Designing a minibinder against Pseudomonas thioredoxin 1

The target is thioredoxin 1 from the Pseudomonas syringae group.

Target sequence: MSVIVVNDDEFVKALEKKPPFLLAEFSRPGKNTFGEDDYSTRTGKIMDDLALEYDGKVVILRLPMESCEKTVKAYNVESVPTVIFFKQGERLETVTDFHLKFWFKTRLNEWLAQE

Starting binder sequence: DFIKALRKKIRKLVYKYLPDKGVSKEIREILKELAKAKDVESIDRLVNRLLQAAEKSGDIQVRRELYAFFESEEVDEEIEAQ

Backbone model:
Amino acid sequence: MSVIVVNDDEFVKALEKKPPFLLAEFSRPGKNTFGEDDYSTRTGKIMDDLALEYDGKVVILRLPMESCEKTVKAYNVESVPTVIFFKQGERLETVTDFHLKFWFKTRLNEWLAQE
Amino acid sequence: DFIKALRKKIRKLVYKYLPDKGVSKEIREILKELAKAKDVESIDRLVNRLLQAAEKSGDIQVRRELYAFFESEEVDEEIEAQ
């Protein structure tokens, strides 16, 4: 399943279903000072890949900062990229630094193995 | 397996750029540390330092290659095989 773009209400409904594992990617895509994709855009590409690779195992949502102001405030999201890891609807970890796909895969694989 | 594959991929990067006189001293120092790194946390930290150092340098090609190297396993492998 691909990354699902959501607004505030859709995010709340998704969490209420208490999926075993959910990633919330807070995004504001753009360009860096060299005209290249910024870290928020690059994180989005990583999430797109992970949604395909972990189809059926991990739910991945994209929350555009401008469309999710209530959620941004509720979780005190101050920068992009920010990815929040949820387990069964509860926040497990908030990640504010840029990380590459291998880092995310390592964490996801460890979580899945804990079943 | 995953760590082994990741370290193998890292060695290709190091072999390409460590002898390259066009990379900055900071990048060269980080590459030396990256060649020794054996766990995911150390590799992640050093790669982030490497990306930041590449942004400071004026070498657009190096920056593009570093991002492409790490963005997609399948696409990165095809790009690296060139």

All structures and binding outcomes here are computed predictions, untested by experiment.

Problem: What does I43E+S57V+E73T do to the starting binder?

Solution: Predicted binding is weaker, and the mutant cannot be placed reliably on the target. In the parent sequence, Ile43 on helix 3 rests against target Phe102, Ser57 has no lasting contact, and Glu73 touches target Lys101. A charge beside the Phe102 ring is a plausible culprit, though no mutation is isolated.

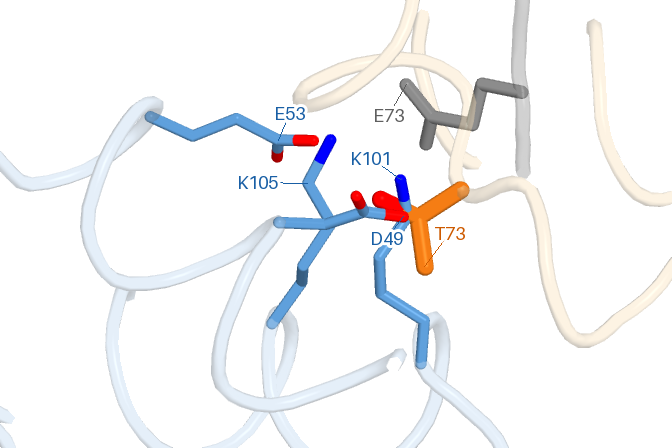
E73T, overlaid on the parent pose near target Glu53 and Lys101, with the old side chain gray, the new one orange and target residues blue. Throughout, dashed lines are the polar contacts of just the one model drawn; a bond that most other predictions lack is treated as absent in the text.

Problem: Does D44N, on helix 3, make a difference?

Solution: The mutant ranks about the same and is not kept. Both side chains lie against target His99, Phe102 and Trp103. Asparagine exchanges a hydrogen bond to His99 for one to the backbone of target Leu100, apparently an even trade.

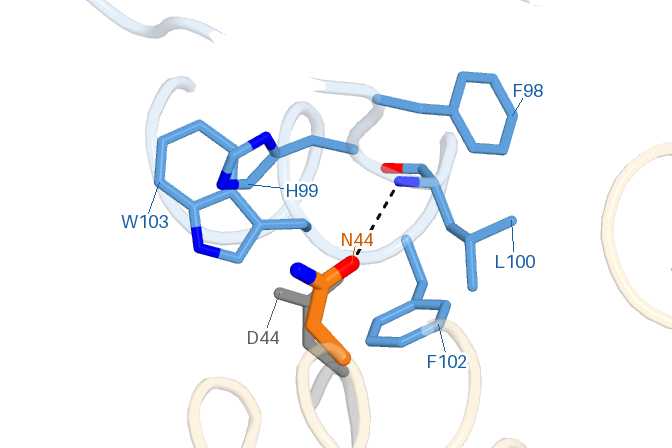
D44N among target His99, Leu100, Phe102 and Trp103.

Problem: How does R63Y, on helix 4, fare?

Solution: It is predicted to bind better and becomes the parent sequence. Tyrosine keeps the contact with target Phe34 but gives up a salt bridge to target Glu36. Elsewhere, binder Asp44 gains a hydrogen bond to the target's Leu100 backbone, while binder Glu71 loses its salt bridge to target Arg42. These mixed changes offer no clear explanation.

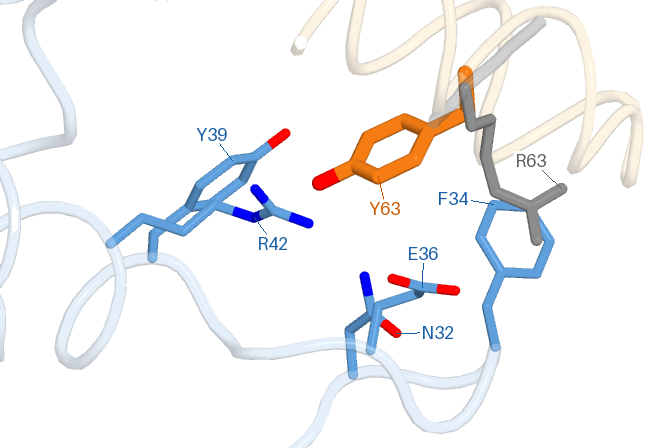
R63Y near target Phe34, Glu36 and Arg42.

Problem: What happens with D44L?

Solution: Predicted binding is much weaker, with no dependable binding mode. Binder Asp44 hydrogen bonds to target His99 and the Leu100 backbone. Leucine's side chain can make neither bond, which suggests that this spot needs a polar group despite its aromatic surroundings.

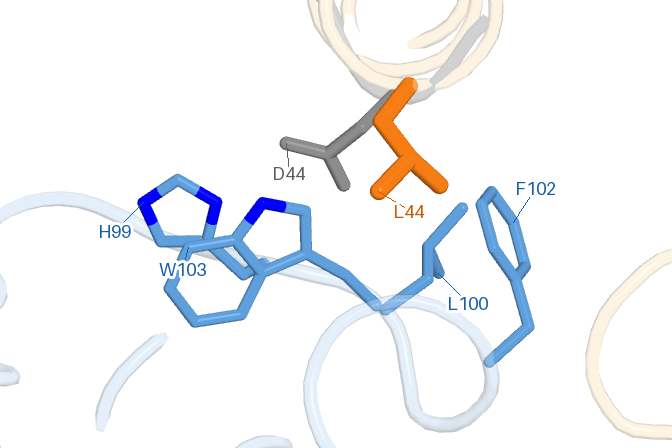
D44L, overlaid on the parent pose beside target His99, Leu100, Phe102 and Trp103.

Problem: What is the effect of F70Y, on helix 4?

Solution: The mutant ranks lower. The ring still meets target Leu100 and now reaches Phe102 too, so the contacts do not explain the drop. The added hydroxyl may be costly to bury among these nonpolar residues.

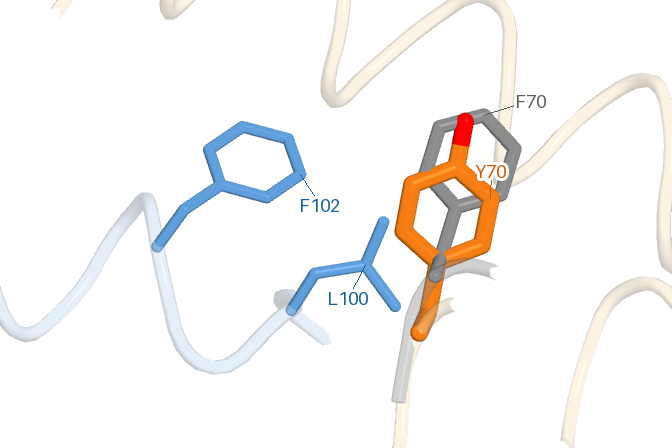
F70Y beside target Leu100 and Phe102.

Problem: Does shortening a helix 3 side chain with E41D matter?

Solution: Predicted binding is essentially unchanged, and the parent sequence stays. Aspartate retains the hydrogen bond to target Trp103 but loses the packing against it and the salt bridge to target Arg107. Those contacts seem dispensable here.

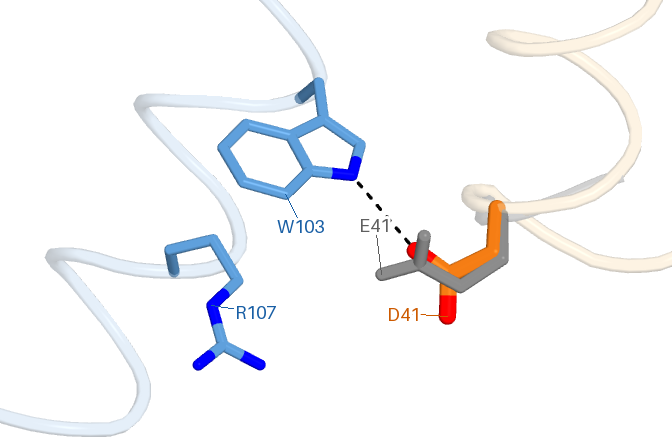
E41D beside target Trp103 and Arg107.

Problem: How does E55V+Y63L+F70I compare?

Solution: It is predicted to weaken binding. The binder shifts, with Val55 still against target Phe34 and Ile70 against target Leu100. Binder Leu63 lets go of Phe34, and binder Tyr67 leaves target Phe98. This mutant alone cannot show which mutation is responsible.

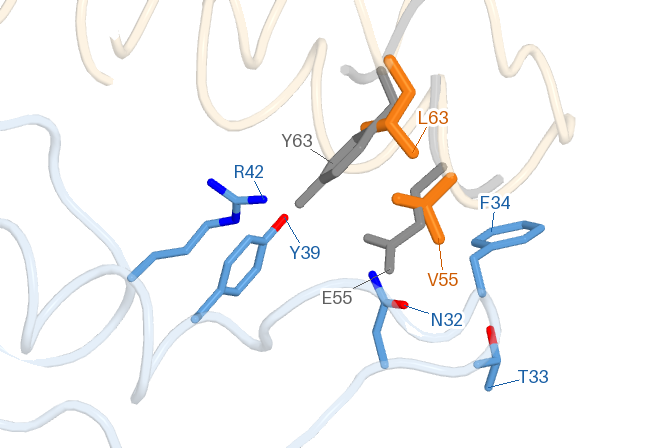
E55V+Y63L near target Asn32, Phe34 and Tyr39.

Problem: What about A54G, on helix 3?

Solution: The ranking hardly moves, and the mutation is left behind. Alanine and glycine both only graze target Phe34, so the methyl group probably adds little to the interface.

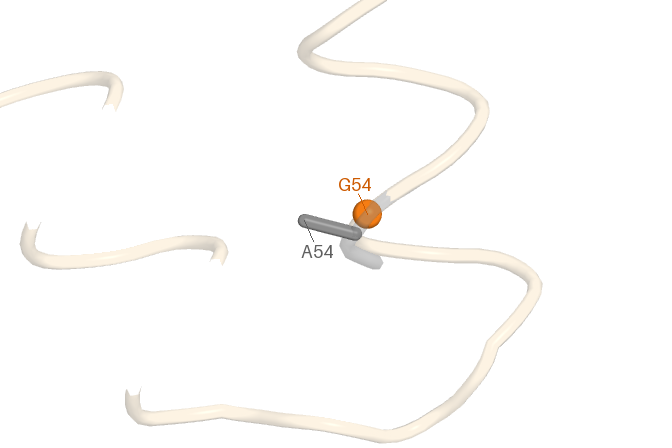
A54G, with no target residue near enough to show.

Problem: What does I30A+E41K+Q52A+Y67A do?

Solution: This mutant is predicted to bind worse. Binder positions 30 and 52 have little or no target contact, making the others likelier causes. Binder Lys41 loses the hydrogen bond to target Trp103 and, being positive, cannot pair with Arg107. Binder Ala67 lacks the ring that lay against target Arg42 and Phe98.

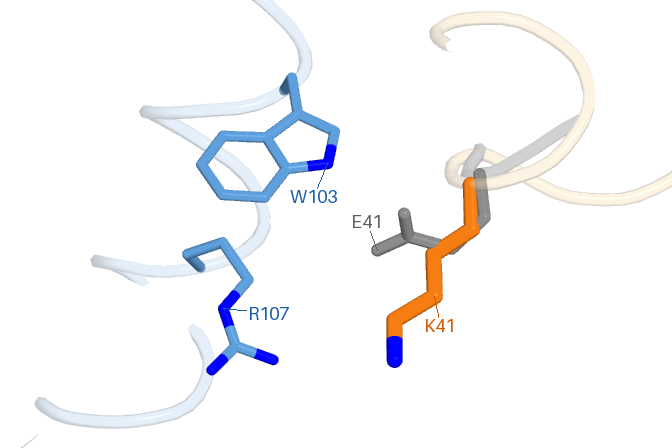
E41K beside target Trp103 and Arg107.

Problem: How does L51V, on helix 3, rank?

Solution: It ranks lower. Leucine only brushes target Tyr39 and Phe98, whereas valine settles against Tyr39, so the contacts give no obvious reason. Valine's branching near the backbone may suit the helix less well.

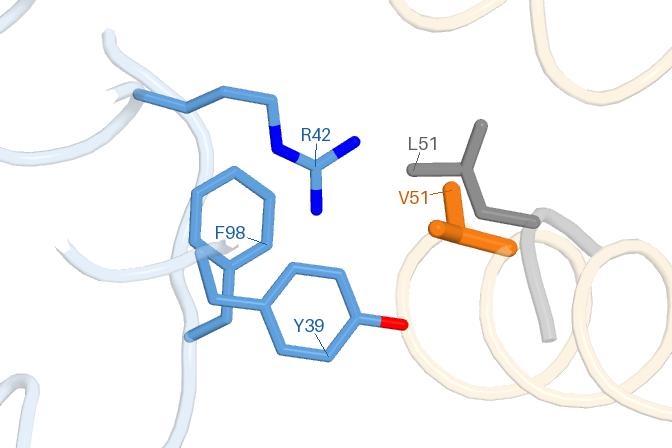
L51V near target Tyr39, Arg42 and Phe98.

Problem: What does Y63L do on its own?

Solution: Predicted binding is stronger, making this the parent sequence. Leucine has no lasting target contact, so the benefit may be indirect: binder Ile60 now meets target Glu36, while binder Tyr67 and Phe70 reach target Leu100 and Phe102, respectively. The drop with E55V+Y63L+F70I therefore probably involves its other two mutations.

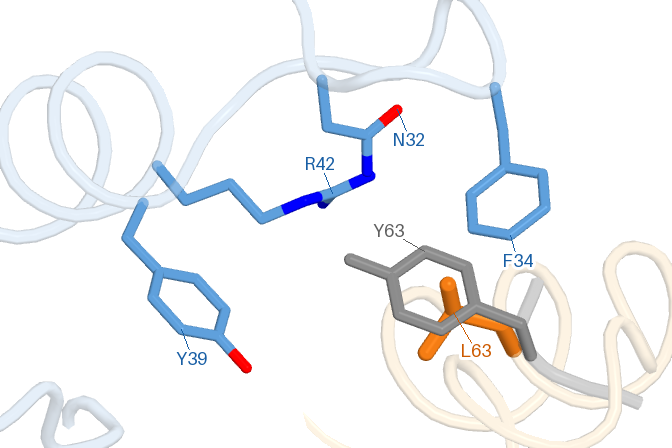
Y63L near target Asn32, Phe34, Tyr39 and Arg42.

Problem: What comes of L51M+R64V+F70M+E71R?

Solution: The mutant ranks far lower. Binder Val64 loses the salt bridge to target Glu36. Binder Arg71 picks up that partner, but places a positive charge near target Arg42, which Glu71 had attracted. Binder Met51 moves to target Tyr39, Met70 loses target Phe102, and the whole pose shifts. Repulsion may contribute, but the four effects cannot be separated.

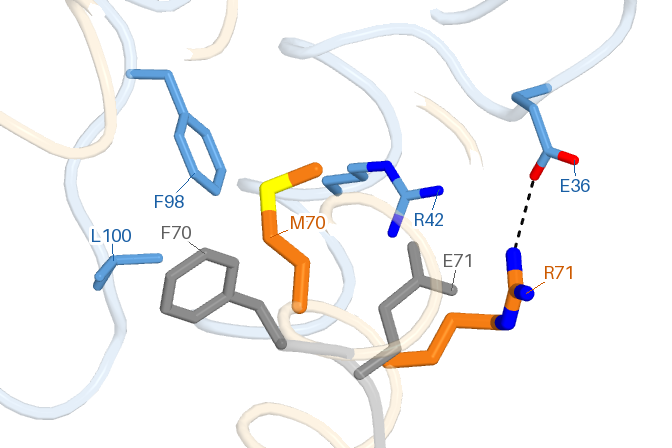
F70M+E71R near target Glu36, Arg42, Phe98 and Leu100, with the parent binder overlaid on the new pose.

Problem: How does D44N behave in the current parent sequence?

Solution: Here it is predicted to weaken binding. Asparagine again swaps the hydrogen bond to target His99 for one to the Leu100 backbone. This time binder Ile60 leaves target Glu36, and binder Tyr67 leaves target Phe98 and Leu100, perhaps undoing part of the gain from Y63L.

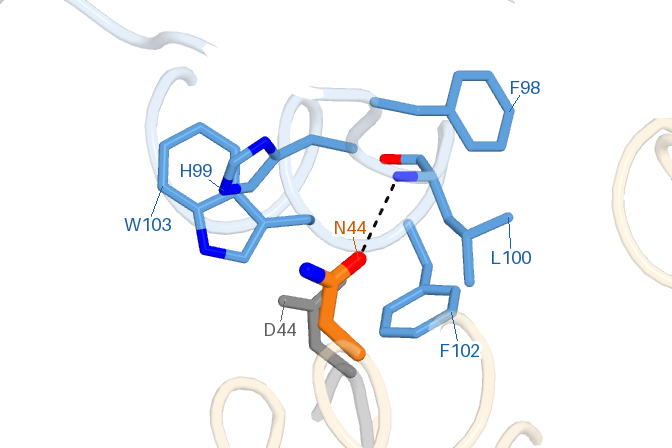
D44N among target Phe98, His99, Leu100 and Trp103.

Problem: What is the result of I43L+D44N+I60L+L63Y?

Solution: It ranks higher, and all four mutations carry forward. On helix 3, Leu43 preserves the nonpolar contact with target Phe102, Asn44 bonds to the target's Leu100 backbone, and Val40 and Glu41 regain target Trp103. On helix 4, Leu60 leaves the interface while Tyr63 meets target Glu36. Neither Asn44 nor Tyr63 is favored alone in this background, so their value appears to depend on the accompanying mutations.

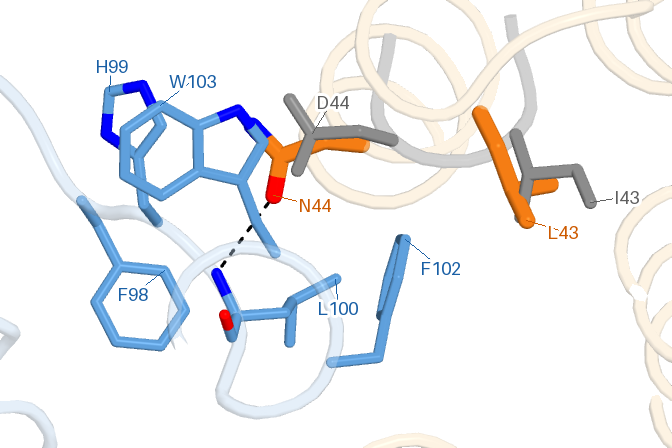
D44N+I43L beside target His99, Leu100, Phe102 and Trp103.

Problem: How does E41D+L51E+E71Q fare?

Solution: It is predicted to strengthen binding and becomes the parent sequence. Where leucine only skimmed target Leu100, binder Glu51 hydrogen bonds to target Tyr39 and forms a salt bridge with Arg42. Binder Gln71 trades a faint contact with Arg42 for a hydrogen bond to the target's Lys101 backbone. Binder Asp41 still engages target Trp103 and Arg107. Since E41D was neutral earlier, the new polar contacts are the likelier source of the gain.

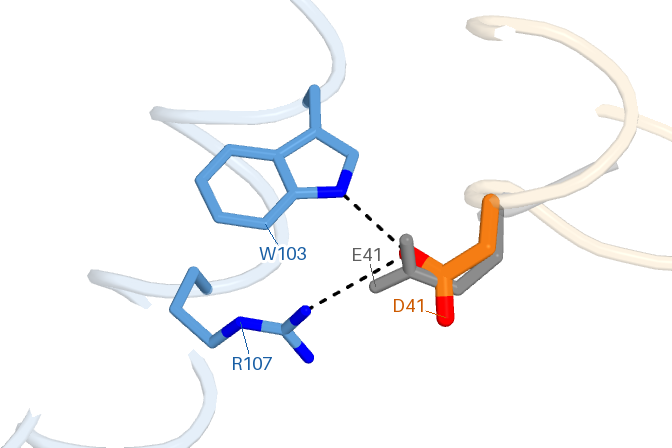
E41D next to target Trp103 and Arg107.

Problem: What happens with N48V+E51L+F70V?

Solution: Predicted binding is weaker. Binder Val48 replaces a hydrogen bond to the target's Phe98 backbone with nonpolar contacts. Binder Leu51 loses the polar links to target Tyr39 and Arg42, and the smaller Val70 touches target Leu100 instead of Phe102. The new packing apparently cannot offset these combined losses.

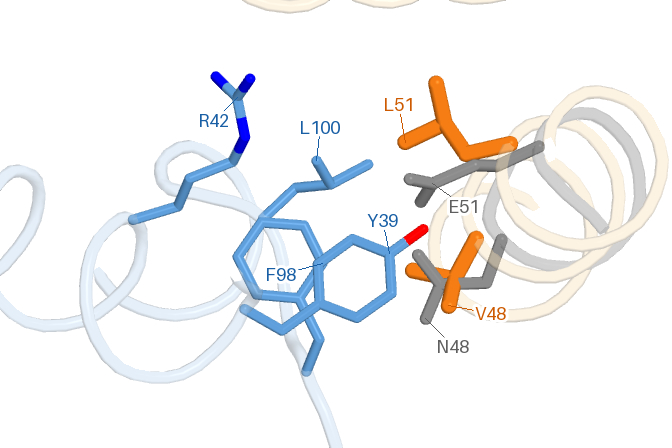
E51L+N48V near target Tyr39, Arg42, Phe98 and Leu100.

The best design carries E41D+I43L+D44N+L51E+I60L+R63Y+E71Q. It ranks far above the start, and its interface is predicted with confidence.

Final binder sequence: DFIKALRKKIRKLVYKYLPDKGVSKEIREILKELAKAKDVDSLNRLVNRLEQAAEKSGDLQVYRELYAFFQSEEVDEEIEAQ

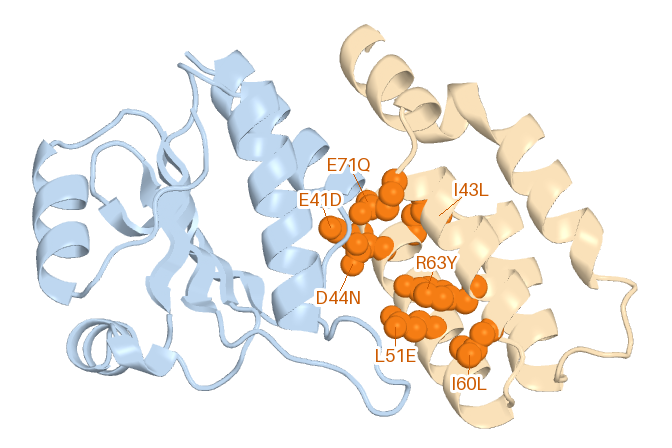
The final complex, with the target pale blue, the binder pale orange and side chains that differ from the start as orange spheres.

For this target, the predictions favor a nonpolar core around its Leu100, Phe102 and Trp103, supplied by binder Phe2, Val40, Leu43, Val47, Phe70 and Ile79. Binder Tyr67 adds a broad ring spanning target Arg42, Phe98 and Leu100. Phenylalanine looks preferable at binder position 70, where every replacement ranks lower, although only tyrosine is tested alone.

Around that core, they favor specific polar partners. Binder Asn44 and Asn48 hydrogen bond to the target backbone at Leu100 and Phe98, and binder Gln71 does so at Lys101. An acid at binder position 41 suits target Trp103 and Arg107, and binder Glu51 complements target Tyr39 and Arg42. The choice of aspartate or asparagine at binder position 44, and of tyrosine or leucine at 63, appears to depend on the surrounding sequence.

The clearest thing to avoid is leucine at binder position 44, followed by valine at 51 and tyrosine at 70. With less certainty, because the evidence comes from combined mutations, the predictions also disfavor a charge at 43, positive side chains at 41 or 71, and removing the ring at 67.